Designing a nanobody against a ribonuclease P protein

The ribonuclease P protein component from Candidatus Borkfalkia presents a chemically mixed site, where aromatic and aliphatic side chains lie among lysines and polar amides. A binder has to cover the nonpolar surface while leaving the polar groups with either water or a partner. All structures and outcomes here come from computation, and none is a laboratory measurement.

Target sequence: MYTRLKKNNEFQRLFTRGKKCFSPALIILYMPSDRMRLGVCVSKKHGKSVRRNRIKRLLREAFRRECPLFPRGYSVILIPKQAEEYSLSAFEKSLHSAMTREGLLK

Starting nanobody: QVQLVESGGGLVQAGGSLRLSCAASGRTSSIYFMGWFRQAQGKEREFVATIWVDFGMTYYTNSVKGRFTISRDDATNTVYLQMNSLKPEDTAIYYCAAIRFSKNFNIEDPNNVAYWGQGTQVTVSS

This is the structural model for those sequences.
């Protein structure tokens, strides 16, 4: 339902023209796009490689579940806030509440 | 608060190289980008290059792509700008900049810079 952000200039566009919102578990950057696109950004501050890969999988699954609710295409970057534990339900709730607040869901 | 200390400026002939350094200290956890702006005499401060601190992705203004390289040392919280193939039009005061997320976020806008260094002069002679 979405493609991944890959190119450096796609990220740069979000960092120069995108909008930002905060939620309990996530910092979210977004802008209108011709299709749904997702970048997940998990750094060494979030843990070692196995833990980072798990966090990435949880973020992608949370986005996948919310993706059909968007009325149009958006490019989105998800940056998890530091926490002692990470869960799909926390990411999904944070994403849903933030997108609702921003008026992005159907 | 964050303090930024630049070094490495100087006089160089066209075609030459310089390496700028910027060491950051203080409460750096809220800084998402560190980079460089420059100001030539009689002009506004303009974006040169920046690096996304936690992820190492780099962004450059078009006129320096292929000639300048920004990098970061996580251990020392220091950002470097390697400037190669320097041209007289690169002559400017180079300012280290630290950027936080803001409501109207733009990494290339000097008004979004949270902390500035004091600047270091780069002069490129023909």

Numbering runs sequentially along each chain, without an antibody scheme, and residues belong to the binder unless assigned to the target. Each variant is built on and compared with the reference, the best design up to that point.

Methionine in place of Trp52 moves predicted binding upward. In CDR2, tryptophan touches target Phe15 and Cys41, while methionine keeps only the Phe15 contact. Met57 now reaches that ring too, and Asp54 leaves target Ser43. A slimmer, flexible side chain may give its neighbors room to settle. This variant becomes the reference.

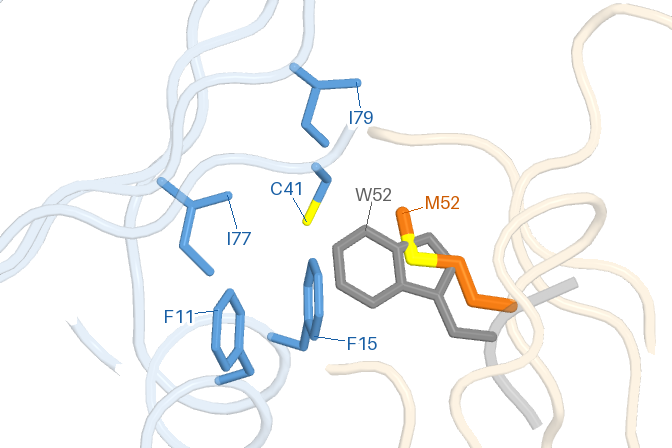
Methionine in place of Trp52, with the old side chain gray, the new one orange, and target residues including Phe11, Phe15 and Cys41 blue. Only one of the repeated predictions is pictured each time, with dashes for its possible hydrogen bonds; only those that persist from model to model count as bonds in the text.

Valine in place of Ile107 is predicted to be highly unfavorable for binding. This CDR3 isoleucine rests against target Phe15, and their backbones share a hydrogen bond. With valine the binder cannot be placed reliably, so it is only an inference that the shorter side chain fails to support this pairing.

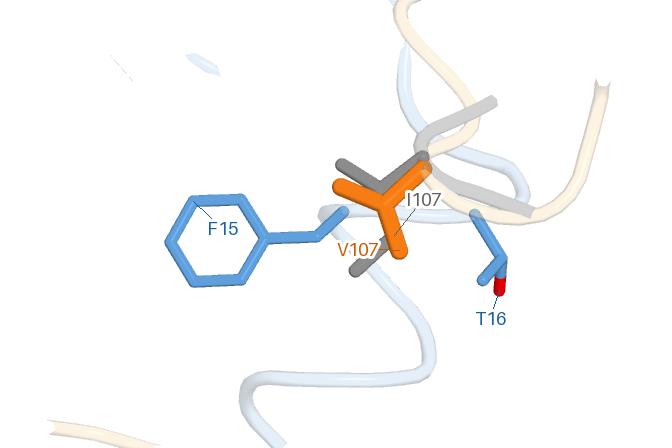
Valine in place of Ile107, overlaid on the reference pose beside target Phe15 and Thr16.

With asparagine in place of both Asp54 and Tyr59, the interface is expected to become much weaker. In CDR2, position 54 trades its salt bridge to target Lys45 for contact with target Ser43. Position 59 loses target Asn8 and Phe15, keeping only Gln12, and Ile107 also comes away from target Phe15. Losing the charge, the ring or both could be responsible.

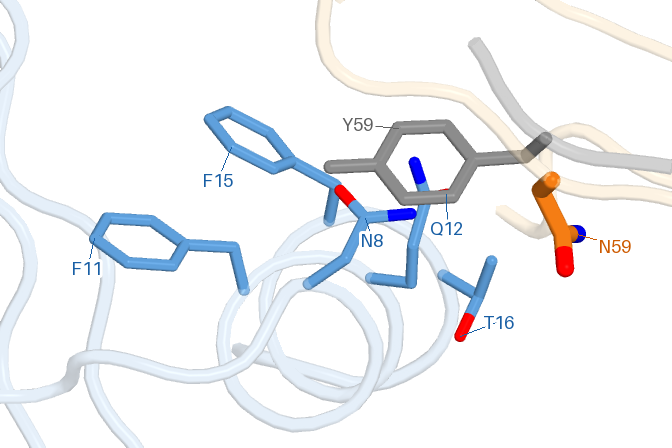
Asparagine in place of Tyr59, near target Asn8, Gln12 and Phe15.

Serine in place of Met57 brings essentially no predicted change from the reference. This CDR2 position gives up target Phe15 and finds no lasting partner, while Tyr59 gains target Phe11 and loses its hydrogen bond to target Asn8. The methionine seems dispensable, although it stays in the reference.

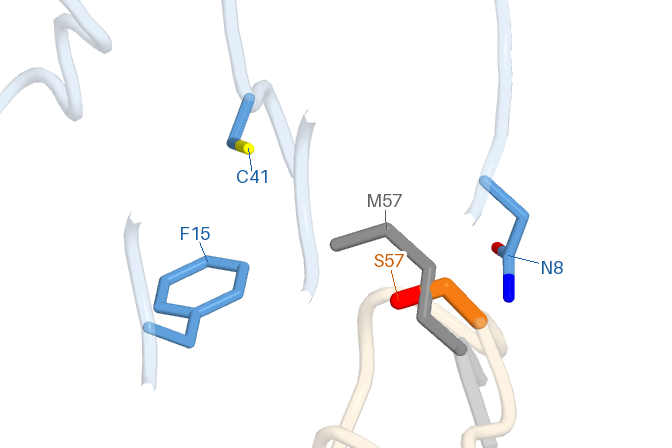
Serine in place of Met57, near target Asn8, Phe15 and Cys41.

Valine in place of Asp54, with leucine in place of Phe105, makes the modelled hold on the target far looser. In the reference, Asp54 pairs with target Lys45, and Phe105 in CDR3 lies against target Phe15 and Lys20. The variant has no dependable pose, so contacts cannot divide the loss between the mutations.

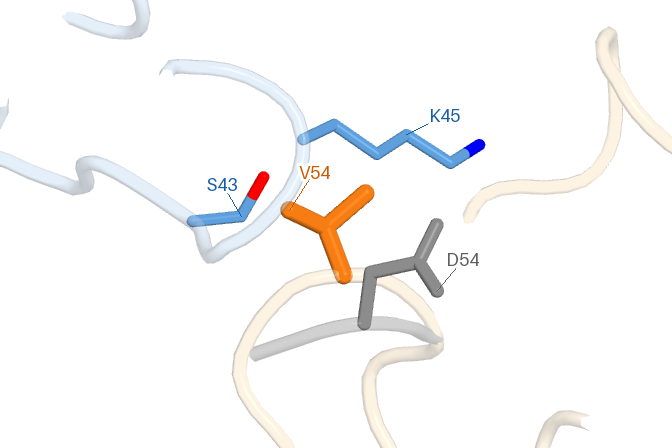
Valine in place of Asp54, overlaid on the reference pose beside target Ser43 and Lys45.

Tyrosine in place of Phe101 sends predicted binding sharply downward. This CDR3 phenylalanine sits among target Phe15, Lys20, Ile27 and Ile79, with a backbone hydrogen bond to the lysine. No reliable arrangement emerges for tyrosine. Its added hydroxyl plausibly lacks either room or a polar partner on this largely hydrocarbon surface.

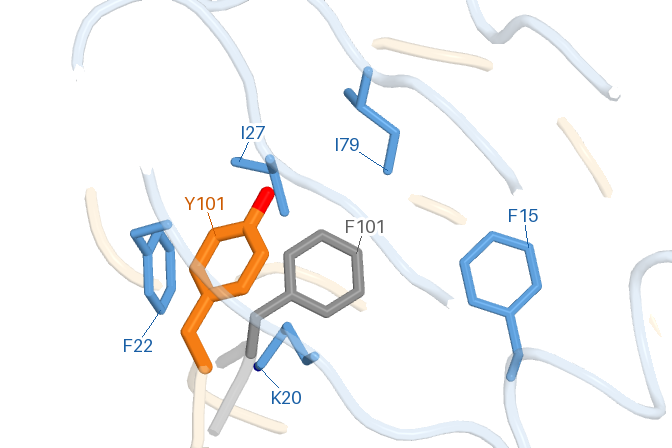
Tyrosine in place of Phe101, with target Phe15, Lys20, Ile27 and Ile79.

Phenylalanine in place of Tyr59 has a strongly favorable computed effect on binding. The hydrogen bond to target Asn8 disappears, but the ring keeps target Asn8, Gln12 and Phe15 and adds Phe11. Phe55 also reaches target Ile79, and Met57 target Cys41. Closer nonpolar packing against the helix appears to be worth more than the hydroxyl's bond. The mutation joins Met52 in the reference.

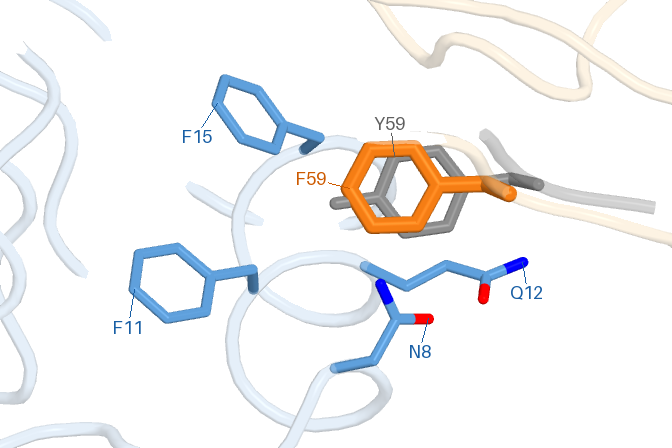
Phenylalanine in place of Tyr59, beside target Asn8, Phe11, Gln12 and Phe15.

With asparagine in place of Phe59 and aspartate in place of Glu108, the predicted interface becomes much weaker. Position 59 exchanges its broad helix contact for target Thr16 alone. In CDR3, the shorter acid loses glutamate's hydrogen bond to target Gln12 and its contact with target Thr16. The binder shifts and the Asp54 salt bridge breaks, with neither mutation isolated as the cause.

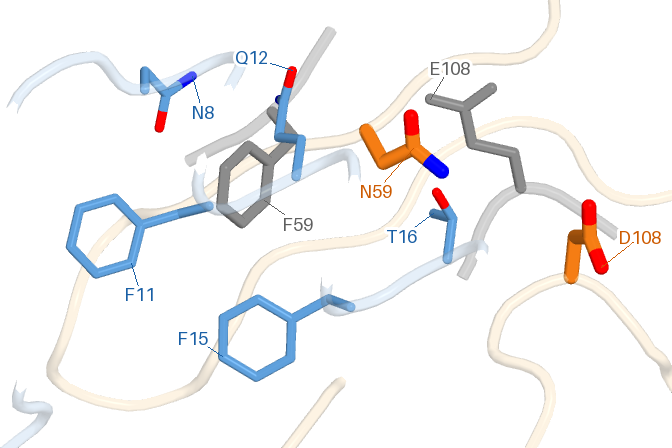
Asparagine in place of Phe59 and aspartate in place of Glu108, near target Gln12, Phe15 and Thr16.

Tryptophan in place of Met52 is a predicted regression from the reference. The restored ring touches target Phe11 and Cys41 as well as Phe15. However, Phe55 loses target Ile79, and Met57 leaves target Phe15 and Cys41 for Asn8. The larger residue seems to gain its contacts at its neighbors' expense, and methionine stays.

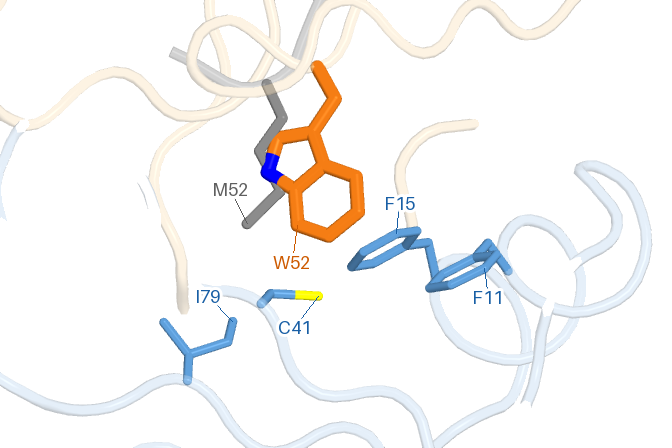
Tryptophan in place of Met52, among target Phe11, Phe15, Cys41 and Ile79.

Histidine in place of Ile107 greatly loosens the predicted hold. Histidine still touches target Phe15, but the hydrogen bond between the backbones is gone, and Met57 loses target Cys41. A flat, polar ring may be unable to seat the loop as isoleucine does.

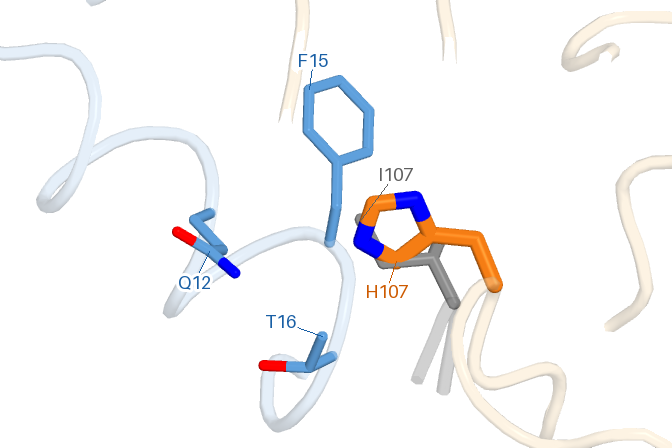
Histidine in place of Ile107, beside target Gln12, Phe15 and Thr16.

Glutamate in place of Ser102 moves predicted binding in neither direction. The backbone hydrogen bond from this CDR3 position to target Lys20 gives way to a glancing contact. No salt bridge appears, so an acid near a lysine is no guarantee of a gain. The reference keeps serine.

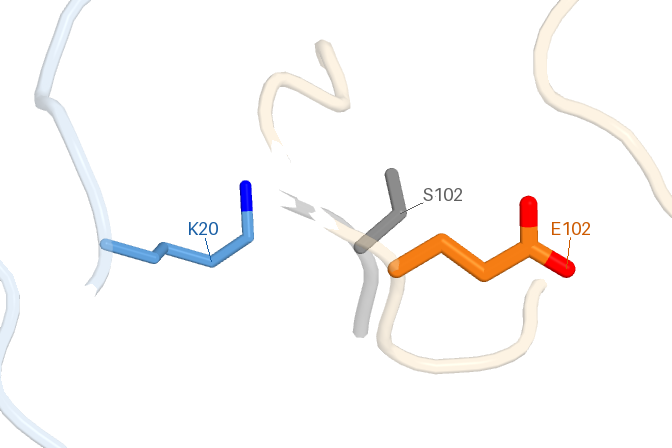
Glutamate in place of Ser102, near target Lys20.

Arginine in place of Met57, with leucine in place of Phe105, is computed to favor binding. Arginine keeps methionine's contact with target Phe11, gives up target Phe15 and Cys41, and hydrogen-bonds to target Asn8. Its long stem and polar tip may suit this boundary between nonpolar and polar surface. Leucine leaves target Phe15 but stays against target Lys20 and adds a backbone hydrogen bond to it, while Phe101 gains target Leu29. Both mutations enter the reference, and the credit belongs to the pair.

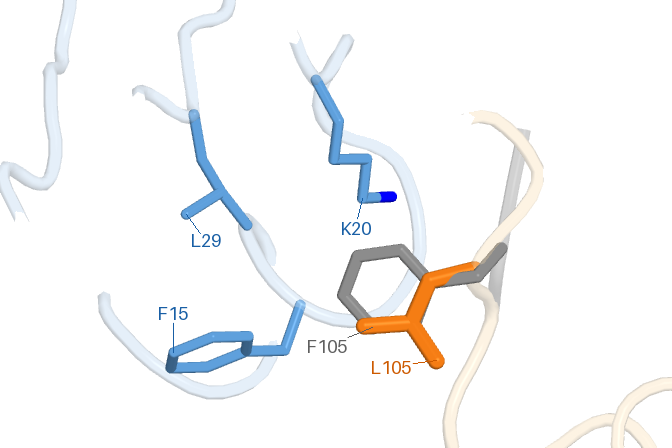
Leucine in place of Phe105, with target Phe15, Lys20 and Leu29.

With arginine in place of Lys103, the interface is expected to be neither stronger nor weaker. Either side chain reaches from CDR3 to lie against target Phe22, suggesting that the two long, basic residues do the same job. Lysine is retained.

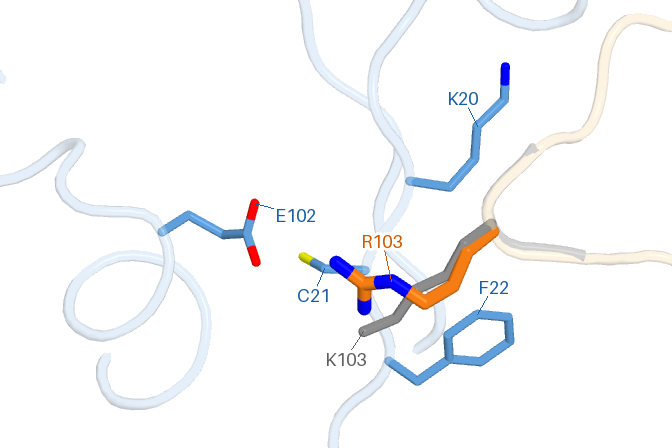
Arginine in place of Lys103, near the target's Lys20, Cys21, Phe22 and Glu102.

Serine in place of Phe33 is a large predicted step back from the reference. The CDR1 ring rests on target Phe15, whereas serine makes no persistent contact. Tyr32 picks up target Phe15, but Phe101 loses it, Phe55 leaves target Val42, and framework Asp74 loses its salt bridge to target Lys44. Such scattered losses suggest that Phe33 helps position the whole binding face.

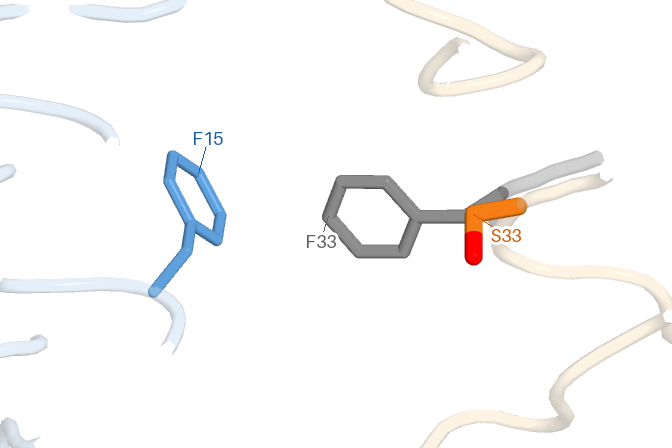
Serine in place of Phe33, beside target Phe15.

Tryptophan in place of Ile107 leaves the modelled hold far looser. The indole spreads across target Gln12, Phe15 and Thr16, yet the backbone bond to target Phe15 is lost, as is the one from framework Tyr60 to target Gln12. Wider coverage apparently cannot make up for disturbed backbone geometry.

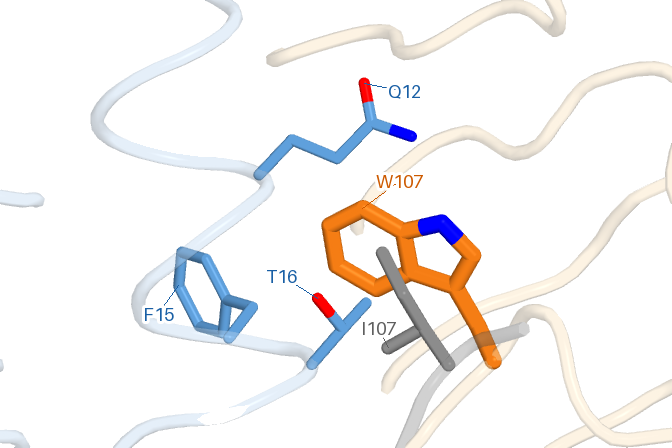
Tryptophan in place of Ile107, beside target Gln12, Phe15 and Thr16.

Isoleucine in place of Phe101, with threonine in place of Glu108, moves predicted binding downward. Where phenylalanine spans target Phe15, Lys20, Phe22, Ile27 and Leu29, isoleucine keeps only Phe22. Threonine merely grazes target Gln12 and Thr16, without glutamate's hydrogen bond. Met52 and Asp54 gain contacts, but not enough to compensate. Shorter reach at either mutated position could explain the decline.

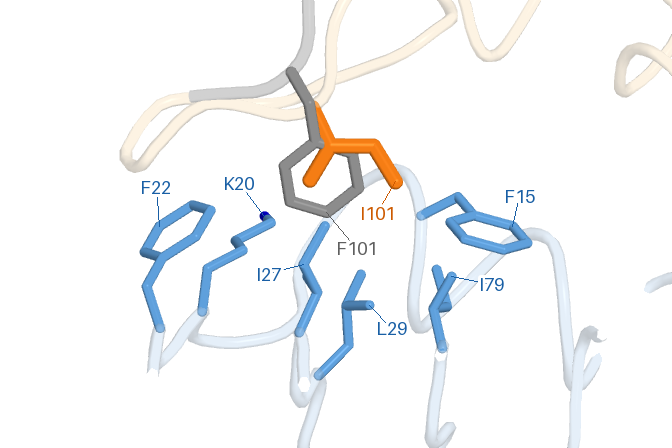
Isoleucine in place of Phe101, with target Phe15, Lys20, Phe22, Ile27 and Leu29.

Asparagine in place of Asp54, with tyrosine in place of Phe59, is predicted to be very unfavorable for binding. Asparagine preserves the backbone bond to target Lys44 and still touches target Lys45, but cannot form the salt bridge. Tyrosine keeps the same helix partners, while Tyr60 loses its bond to target Gln12. The earlier comparison at position 59 implicates the hydroxyl, and the missing charge may add to the cost.

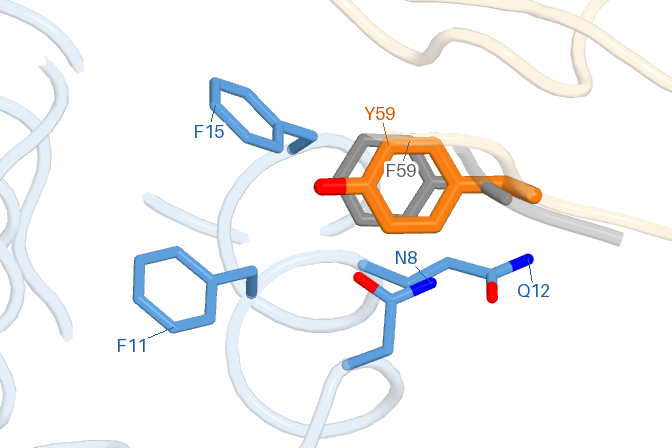
Tyrosine in place of Phe59, beside target Asn8, Phe11, Gln12 and Phe15.

Glycine in place of Ser102 is computed to be about level with the reference. Both residues only brush target Lys20 and Phe22, so this side chain probably contributes little. The reference is unchanged.

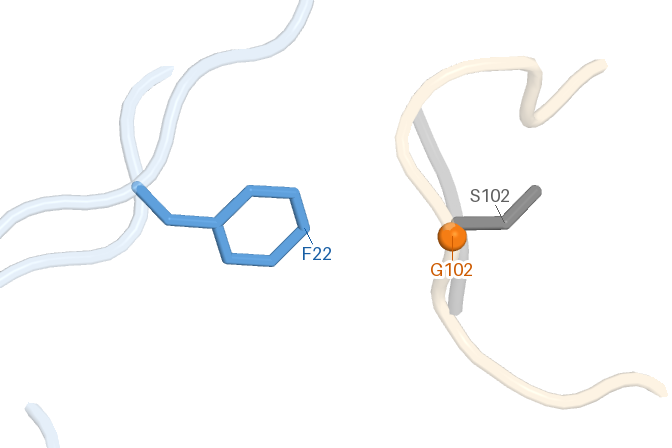
Glycine in place of Ser102, near target Phe22.

Tyrosine in place of Asp54, with proline in place of Leu105, loosens the expected hold. Tyrosine retains the backbone bond to target Lys44 and contact with target Lys45, but not the salt bridge. Proline, which constrains the backbone and lacks an amide hydrogen, loses the bond to target Lys20 and only skims the surface. Phe101 also leaves target Leu29. The two mutations' effects cannot be separated, and neither is kept.

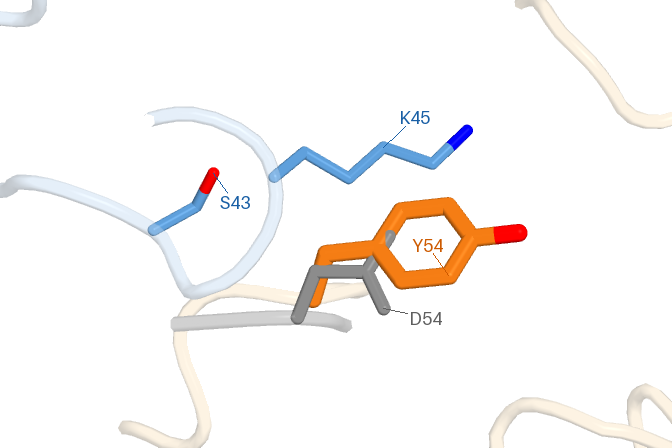
Tyrosine in place of Asp54, near target Ser43 and Lys45.

The best design overall carries methionine in place of Trp52, arginine in place of Met57, phenylalanine in place of Tyr59 and leucine in place of Phe105. Its predicted binding is far better than that of the starting nanobody, and its interface is modelled with confidence.

Final nanobody: QVQLVESGGGLVQAGGSLRLSCAASGRTSSIYFMGWFRQAQGKEREFVATIMVDFGRTFYTNSVKGRFTISRDDATNTVYLQMNSLKPEDTAIYYCAAIRFSKNLNIEDPNNVAYWGQGTQVTVSS

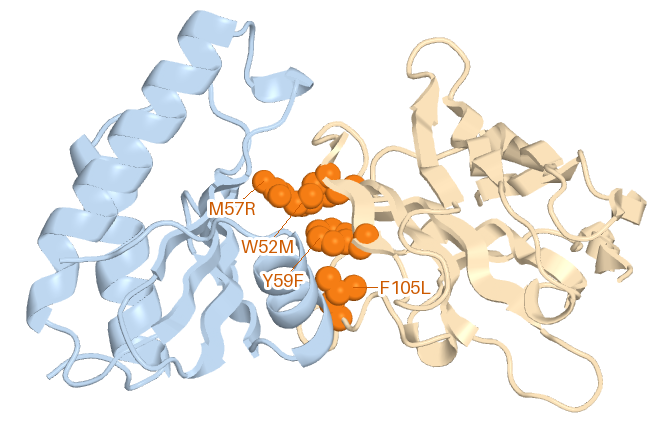
The final complex, with the target pale blue, the binder pale orange and the side chains that differ from the start as orange spheres.

The predictions favor a binder that surrounds target Phe15 with well-fitted nonpolar side chains: phenylalanine at 33, phenylalanine at 59 against the helix, phenylalanine at 101 across the strands, and isoleucine at 107 with its backbone hydrogen bond intact. They prefer flexible methionine to tryptophan at 52. Phe55 covers target Cys41, Val42, Ser43 and Ile79, although no variant tests it.

Around that core, they favor Arg57 and Leu105 as a pair, bonding to target Asn8 and Lys20 respectively. They also support keeping Asp54 opposite target Lys45 and Glu108 opposite target Gln12, with less certainty because neither is ever mutated alone. Position 102 tolerates glutamate or glycine, and 103 accepts arginine, without gain. The predictions argue against adding a hydroxyl to the ring at 59 or 101, reducing 33 to a small polar residue, reshaping 107, and adding bulk that wins local contacts while displacing neighbors or breaking backbone hydrogen bonds.